The target is a cupin domain-containing protein from Phenylobacterium.

Target sequence: MTKLFPLAAALALLAAPAAAQAPPGAIAKPVAVIDTTMSGQPILLPQGPMQVTVTETTLPAGGAIAAHKHPFPRYAHIQEGALEVTNLDTGTVQVLRAGMFAVESRDQWHRAVALDGKPARLLVIDQAPPGQANIVRKPP

Starting minibinder sequence: MSEEEKKAKKIRDEIIKAMDELIEKFKKLAKDSSTAKVLLGQLEHAKDEVEENAEIFFKKGDFDGLKALFAIYGDAIESYKEQLEEVEK

Modelled complex:
């Protein structure tokens, strides 16, 4: 026997009191609370006018990000996959996985590789003086 | 060199050429636009990244990885073209 939902039940939901019908509001789900960079440096904000740049970075499975550094703040949210990040100044190796947020290490050489034979995708936010790409590549 | 490797190197060269053409356009605009200057720096690093990742995949003979890499950077090139149009306004 198939159960039927009467149309009257849907209308009753629409007639609920305003307090019970509170419109769907923004729901704040915490993702991270961070007070140091990945390498443990204090988070220091630069002074003066800034330009905010937002980039989606995608690595194919087996792809890598060559050694580089960021003189100004960079933030990353891992959208897909996982990255192994190697800090070349400290020797620290850390794994960032989908859903994690990072305050990247400031002005320290680092590199990354996509893990698990899967692609990785990140939303990257740079906060730097106007005209600064906030990327310094390590010379070959 | 295999036929697959030859085709992949041709595609890589086409991607690099498209990036170089955009770099030259952003260079002209970067003199008077901080946004163009940022995009220029980002694109120069993207060019280095595609070259280095392609080398990794070529050494492994990983042609599926090369195909994925080229699709990613083809899409990125279209995004840079859209940003170029915005800066040129």
């Amino acid at each position: 026997m198939t159960k039927l939902f009467p149309l009257a039940a849907a209308l009753a939901l629409l007639a609920a009191p305003a307090a019970a019908q509170a419109p769907p509001g923004a729901i704040a789900k915490p993702v991270a609370v961070i007070d140091t960079t990945m390498s443990g440096q204090p988070i220091l904000l630069p002074q003066g006018p800034m330009q905010v740049t937002v980039t989606e970075t995608t690595l194919p499975a087996g792809g890598a990000i060559a050694a580089h550094k960021h003189p100004f703040p960079r933030y990353a949210h891992i959208q897909e996959g996982a990255l192994e990040v190697t800090n070349l100044d400290t020797g620290t190796v850390q794994v960032l996985r989908a859903g994690m947020f990072a305050v990247e290490s400031r002005d320290q050489w680092h590199r990354a590789v996509a893990l698990d034979g899967k692609p990785a995708r990140l939303l990257v936010i740079d906060q730097a003086p106007p005209g600064q790409a906030n990327i310094v590549r390590k010379p070959p | 060199m295999s036929e697959e490797e030859k085709k992949a190197k041709k595609i890589r060269d086409e991607i690099i050429k498209a990036m170089d053409e955009l770099i030259e356009k952003f260079k002209k605009l970067a003199k008077d636009s901080s946004t163009a200057k940022v995009l220029l720096g980002q694109l120069e690093h993207a060019k280095d990244e595609v070259e280095e990742n392609a080398e990794i995949f070529f050494k492994k003979g990983d042609f599926d990885g090369l195909k994925a890499l080229f699709a990613i950077y083809g899409d990125a090139i279209e995004s840079y073209k859209e940003q170029l149009e915005e800066v040129e306004k």

All structures here are computed, and every effect on binding comes from a calculated assessment of the interface, not from an experiment.

## Variant 1: Q42Y

Q42Y, in the binder's second helix, ranks better than the starting design and becomes the template, the design on which further substitutions are made. The glutamine hydrogen-bonds to target T55. The tyrosine instead packs against target T53, T55, A133 and I135 and hydrogen-bonds to D126. Nearby, binder S34 gains a hydrogen bond to target Q51, and binder V38 shifts from target Q132 to A133. The ring probably helps by filling the space between strand and loop residues while bringing a hydroxyl within reach of the aspartate.

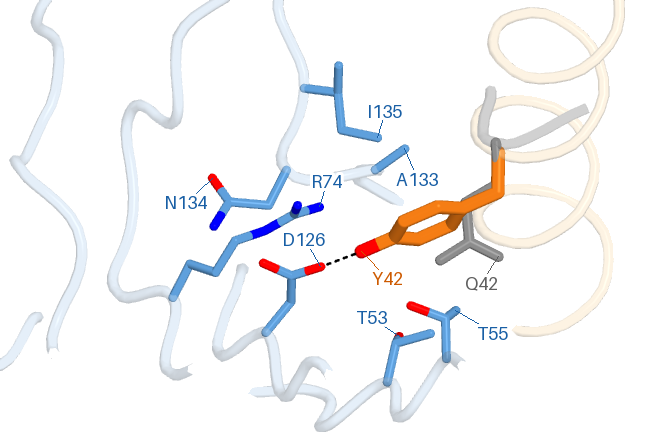
Q42Y, with the old side chain in gray, the new one in orange, and target residues including T53, T55, D126, A133 and I135 in blue. In every panel, a dashed line is a polar contact in that particular model; the discussion ignores those that don't recur across predictions.

## Variant 2: F57Y

F57Y, in helix 2, scores far below the template. The phenylalanine rests on target P60 and G62, whereas the tyrosine variant cannot be placed reliably on the target. One possibility is that this close fit against a loop leaves neither room nor a partner for the added hydroxyl.

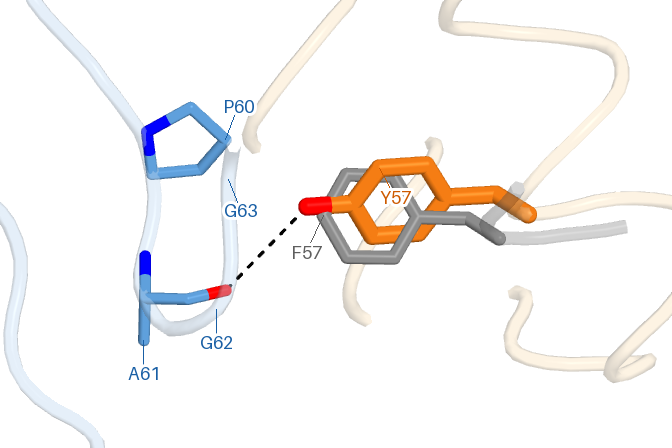
F57Y beside the target loop from P60 to G63.

## Variant 3: K37R

With K37R in helix 2, the design ranks about level with the template, which keeps its lysine. Both side chains lie against target G131, so exchanging one long, positively charged residue for another appears to add nothing.

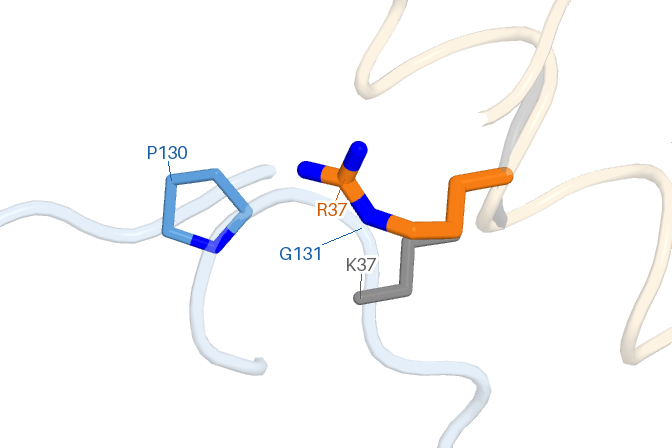
K37R with target P130 and G131.

## Variant 4: F57M

F57M ranks worse than the template. Methionine retains the contact with target P60 but loses G62, and the hydrogen bond from binder S34 to target Q51 also disappears. A narrow, flexible chain probably covers this loop less well than a flat ring does.

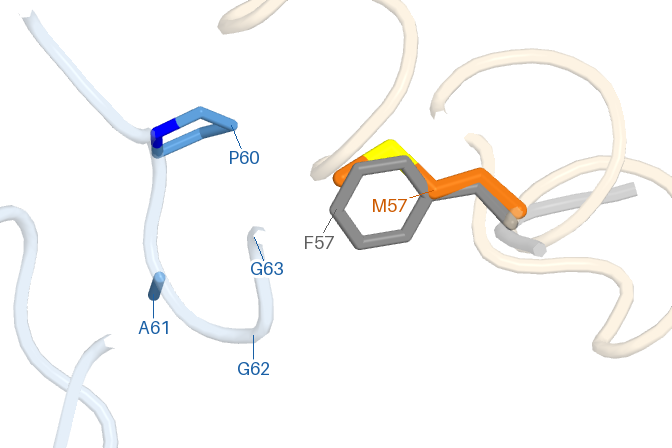
F57M with target P60, A61, G62 and G63.

## Variant 5: K37T/G41N/N53Y/L69Y

The combination K37T/G41N/N53Y/L69Y scores far below the template. In the template's helix 2, K37 lies against target G131, G41 grazes target A133, and N53 hydrogen-bonds to the backbone of target A64. Binder L69, in helix 3, sits on target P60. The variant yields no dependable model of the complex. The bulky tyrosines may crowd the target loop, but the loss cannot be assigned to any one substitution.

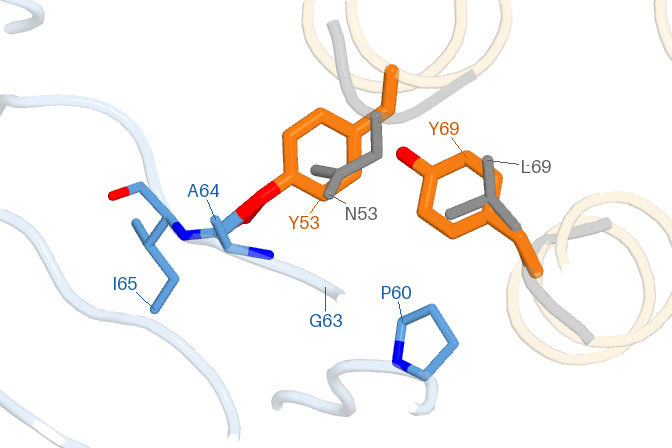
N53Y and L69Y with target P60, G63, A64 and I65.

## Variant 6: I72L

I72L, in helix 3, scores below the template. Both isomers contact target T58 and P60. Elsewhere, binder E49 gains a salt bridge to target R137, while binder N53 loses its hydrogen bond to the backbone of target A64. Moving the side chain's branch point may alter how the binder sits against the loop, at a cost the new salt bridge does not repay.

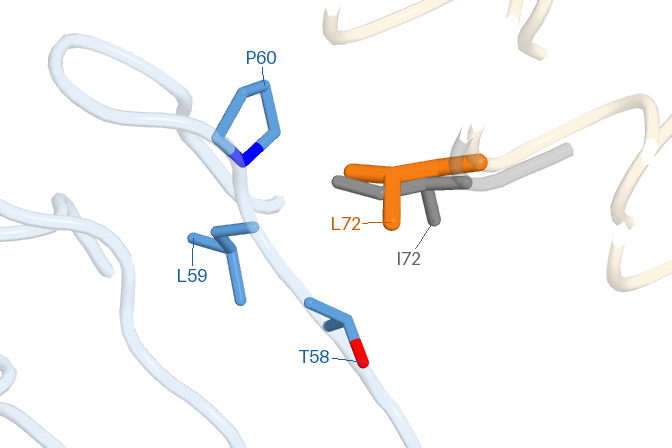
I72L next to target T58, L59 and P60.

## Variant 7: E49L

E49L, in helix 2, scores above the template and is carried forward. The glutamate only brushes target I65, whereas leucine packs against it, with the other contacts unchanged. The likely benefit is that a hydrophobic target side chain now has a nonpolar partner in place of a charged neighbor.

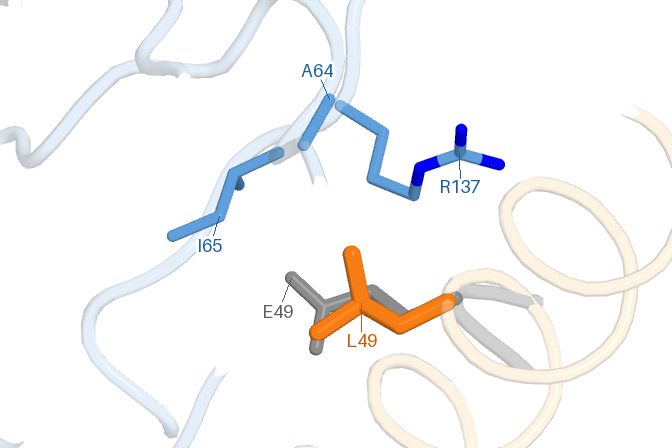
E49L with target A64, I65 and R137.

## Variant 8: I72D

I72D ranks far worse than the new template. Isoleucine's packing on target T58 and P60 gives way to marginal contact with T58, L59 and P60. Aspartate is shorter and costly to remove from water, so it is probably a poor match for this surface in both shape and polarity.

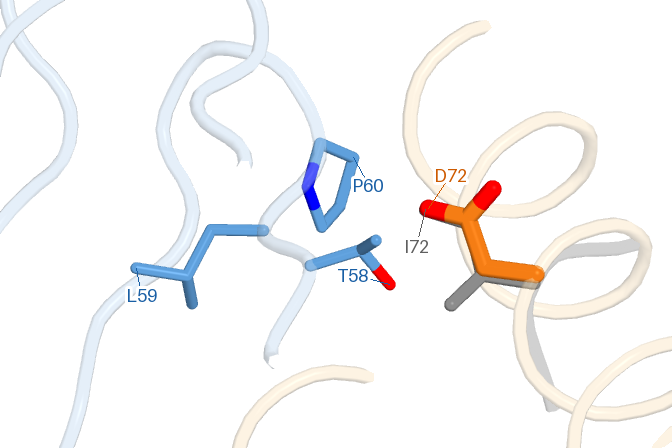
I72D beside target T58, L59 and P60.

## Variant 9: H45F

The helix 2 substitution H45F scores about the same as the template and is not adopted. Histidine contacts target I135 and R137, and phenylalanine keeps these while also reaching target I65 and H68. The wider footprint brings no clear gain in predicted binding, and the contacts do not show why.

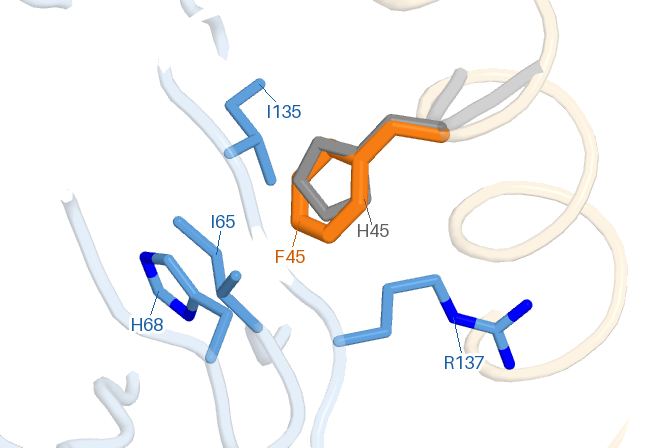
H45F among target I65, H68, I135 and R137.

## Variant 10: L69F

On its own, L69F in helix 3 scores far below the template. Either residue contacts target P60, but in the variant binder F57 loses target G62, while binder V38 picks up target Q132. Since binder positions 57 and 69 share the same proline, the larger ring may disturb the fit of F57.

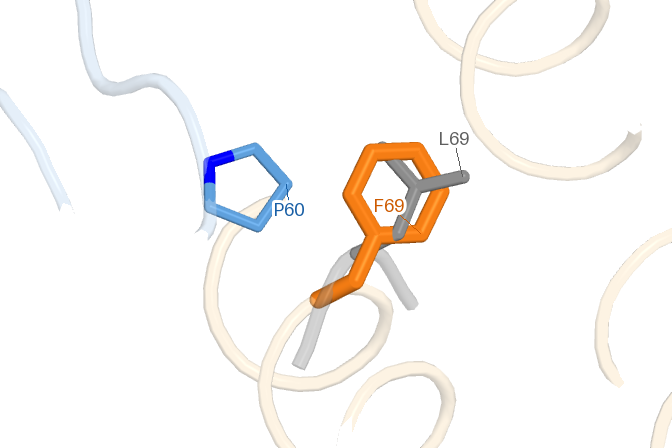
L69F with target P60.

## Variant 11: Y42E

Y42E ranks far worse than the template. It removes the tyrosine that spans target T53, T55, A133 and I135 and bonds to D126, and no trustworthy binding arrangement is predicted. Lost aromatic packing is a plausible cause, perhaps compounded by bringing a carboxylate toward the target's aspartate.

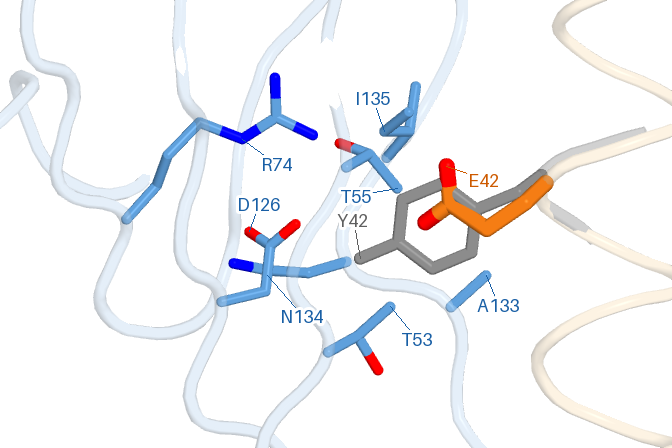
Y42E with target residues including T53, T55, R74, D126 and I135.

## Variant 12: F57M with L49 present

Repeated on the template that now carries L49, F57M scores far below it. Once again methionine touches target P60 but gives up G62. The direction agrees with the earlier result and suggests that the ring matters, though the contacts do not account for the larger penalty.

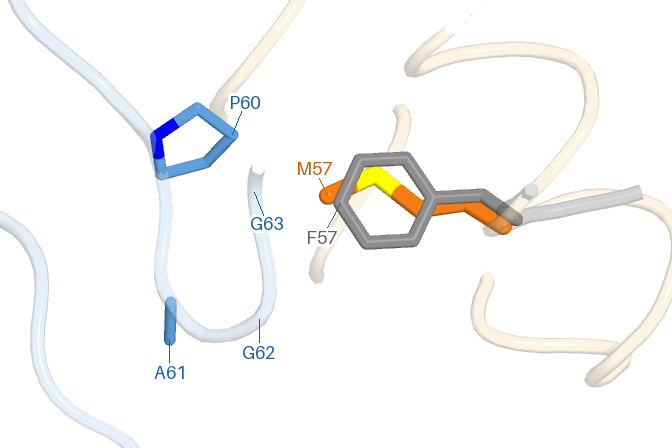
F57M alongside target residues P60 to G63.

## Variant 13: I56M

I56M, in helix 2, ranks better and gives the next template. Isoleucine makes only glancing contact with target A64, and methionine is similarly peripheral, near target G62 and G63. An unbranched chain may settle more easily beside the loop, but such light contacts offer no firm explanation.

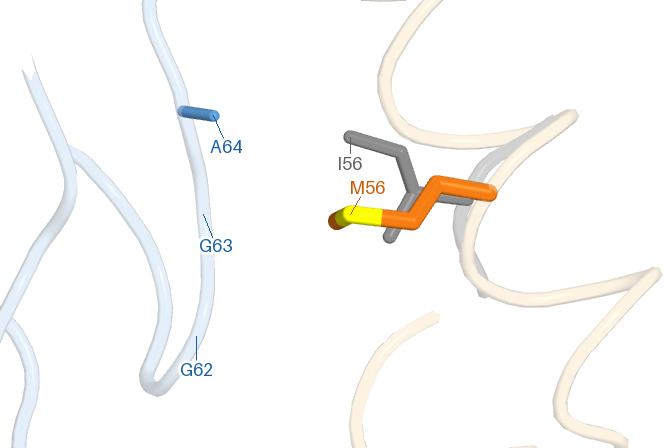
I56M near target G62, G63 and A64.

## Variant 14: N53V

N53V, in helix 2, scores far below the template. Asparagine hydrogen-bonds to the backbone of target A64, which a valine side chain cannot do, and the variant's position on the target becomes uncertain. That bond may help hold the helix in register with the loop. Valine's low helix propensity could also contribute.

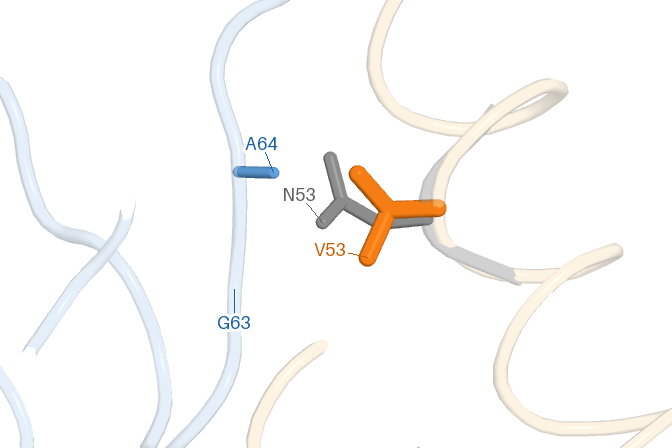
N53V, overlaid on the template's pose, with target G63 and A64.

## Variant 15: K37L/G41Q/D48A/L49F

Together, the helix 2 substitutions K37L/G41Q/D48A/L49F rank far worse than the template. Binder L37 and F49 keep their predecessors' contacts with target G131 and I65, respectively. Where glycine scarcely reaches target A133, Q41 packs against it and hydrogen-bonds to the backbone of target G131. Binder A48 still touches target R137 but lacks the aspartate's salt bridge. That missing charge pair is the most visible loss, although added bulk at binder position 41 or 49 could also be responsible.

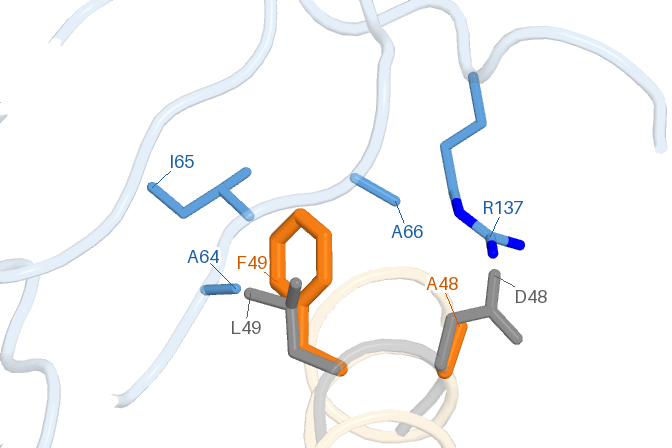
L49F and D48A with target A64, I65, A66 and R137.

## Variant 16: S34K/E52D/Y73G/Y80F

S34K/E52D/Y73G/Y80F scores above the template, and the whole set is carried forward. In helix 2, K34 stays against target P130 but lacks serine's hydrogen bond to target Q51, and D52 preserves glutamate's salt bridge to target R137. Binder positions 73 and 80, in helix 3, have no persistent target contact before or after. Meanwhile, binder Y42 gains a hydrogen bond to the backbone of target N134, and binder H45 loses contact with target R137. A small change in seating may underlie the gain, but no single substitution can take the credit.

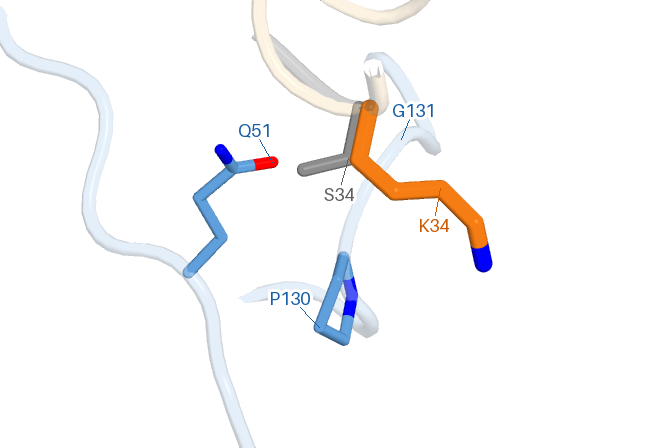
S34K with target Q51, P130 and G131.

## Variant 17: K37Y

K37Y ranks worse than this template. Lysine lies along target G131, which the tyrosine hardly reaches. Binder V38 also trades target A133 for T53 and Q132, and binder Y42 loses its bond to the backbone of target N134. A rigid ring seems to follow this loop less well than the flexible chain of lysine or arginine.

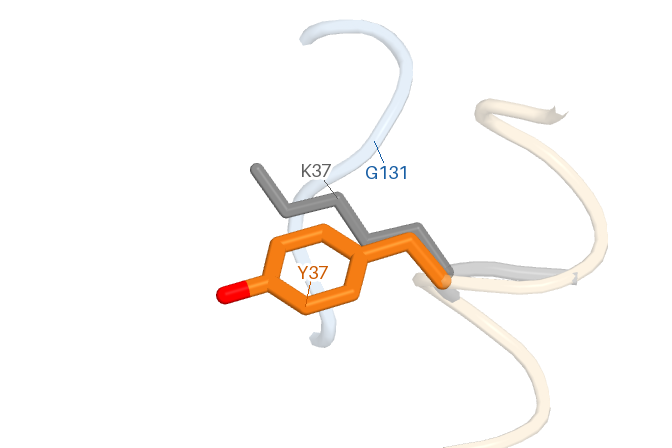
K37Y beside target G131.

## Variant 18: Y42T

Y42T scores below the template. Tyrosine packs against target T53, T55, D126, A133 and I135, with hydrogen bonds to D126 and the N134 backbone. Threonine merely skims target T53, T55 and A133. It too has a hydroxyl, but is apparently too short to fill the site or reach those polar partners.

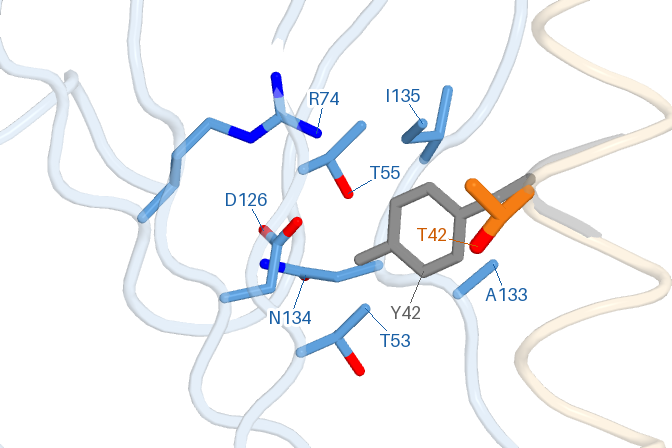
Y42T with target residues including T53, T55, D126, A133 and N134.

## The final design

The best design is variant 16, which ranks far better than the start and carries S34K/Q42Y/E49L/E52D/I56M/Y73G/Y80F.

Final sequence: MSEEEKKAKKIRDEIIKAMDELIEKFKKLAKDSKTAKVLLGYLEHAKDLVEDNAEMFFKKGDFDGLKALFAIGGDAIESFKEQLEEVEK

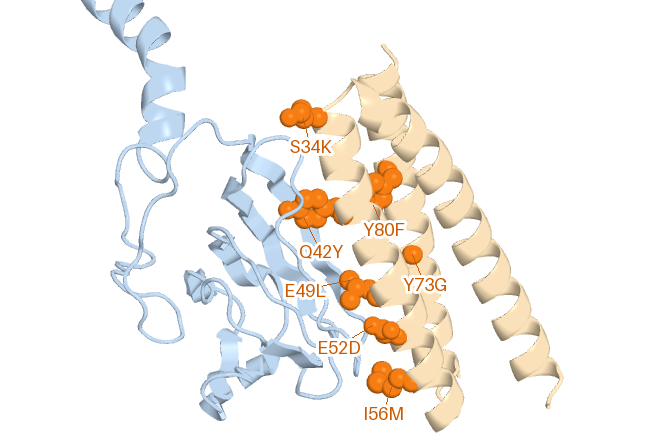
The final complex, with the target in pale blue, the binder in pale orange and side chains that differ from the start as orange spheres.

## What the predictions favor

The final interface is confidently modelled, with binder helix 2 supplying most of it and helix 3 adding contacts around target P60. At binder position 42, the predictions favor tyrosine, whose ring packs among target T53, T55, A133 and I135 and whose hydroxyl can reach D126. Glutamine, glutamate and threonine all rank worse there.

The target stretch from T58 to I65 appears to demand a close fit. On the binder, the favored residues are phenylalanine at 57, leucine at 69 and isoleucine at 72 around the proline, asparagine at 53 for the backbone hydrogen bond, and leucine at 49 against target I65. Methionine is preferred to isoleucine at binder position 56, for unclear reasons. Even the conservative F57Y, F57M, L69F and I72L weaken predicted binding, and a negative charge at 72 or valine at 53 is strongly disfavored.

Opposite target R137, the best design keeps acidic residues at binder positions 48 and 52, though neither is tested alone. Binder T35 hydrogen-bonds to target Q51, while binder K34, K37 and V38 line the target loop from P130 to A133. There is some latitude at binder position 45, where histidine and phenylalanine score alike, and at 37, where the predictions accept the long, flexible lysine or arginine but disfavor tyrosine.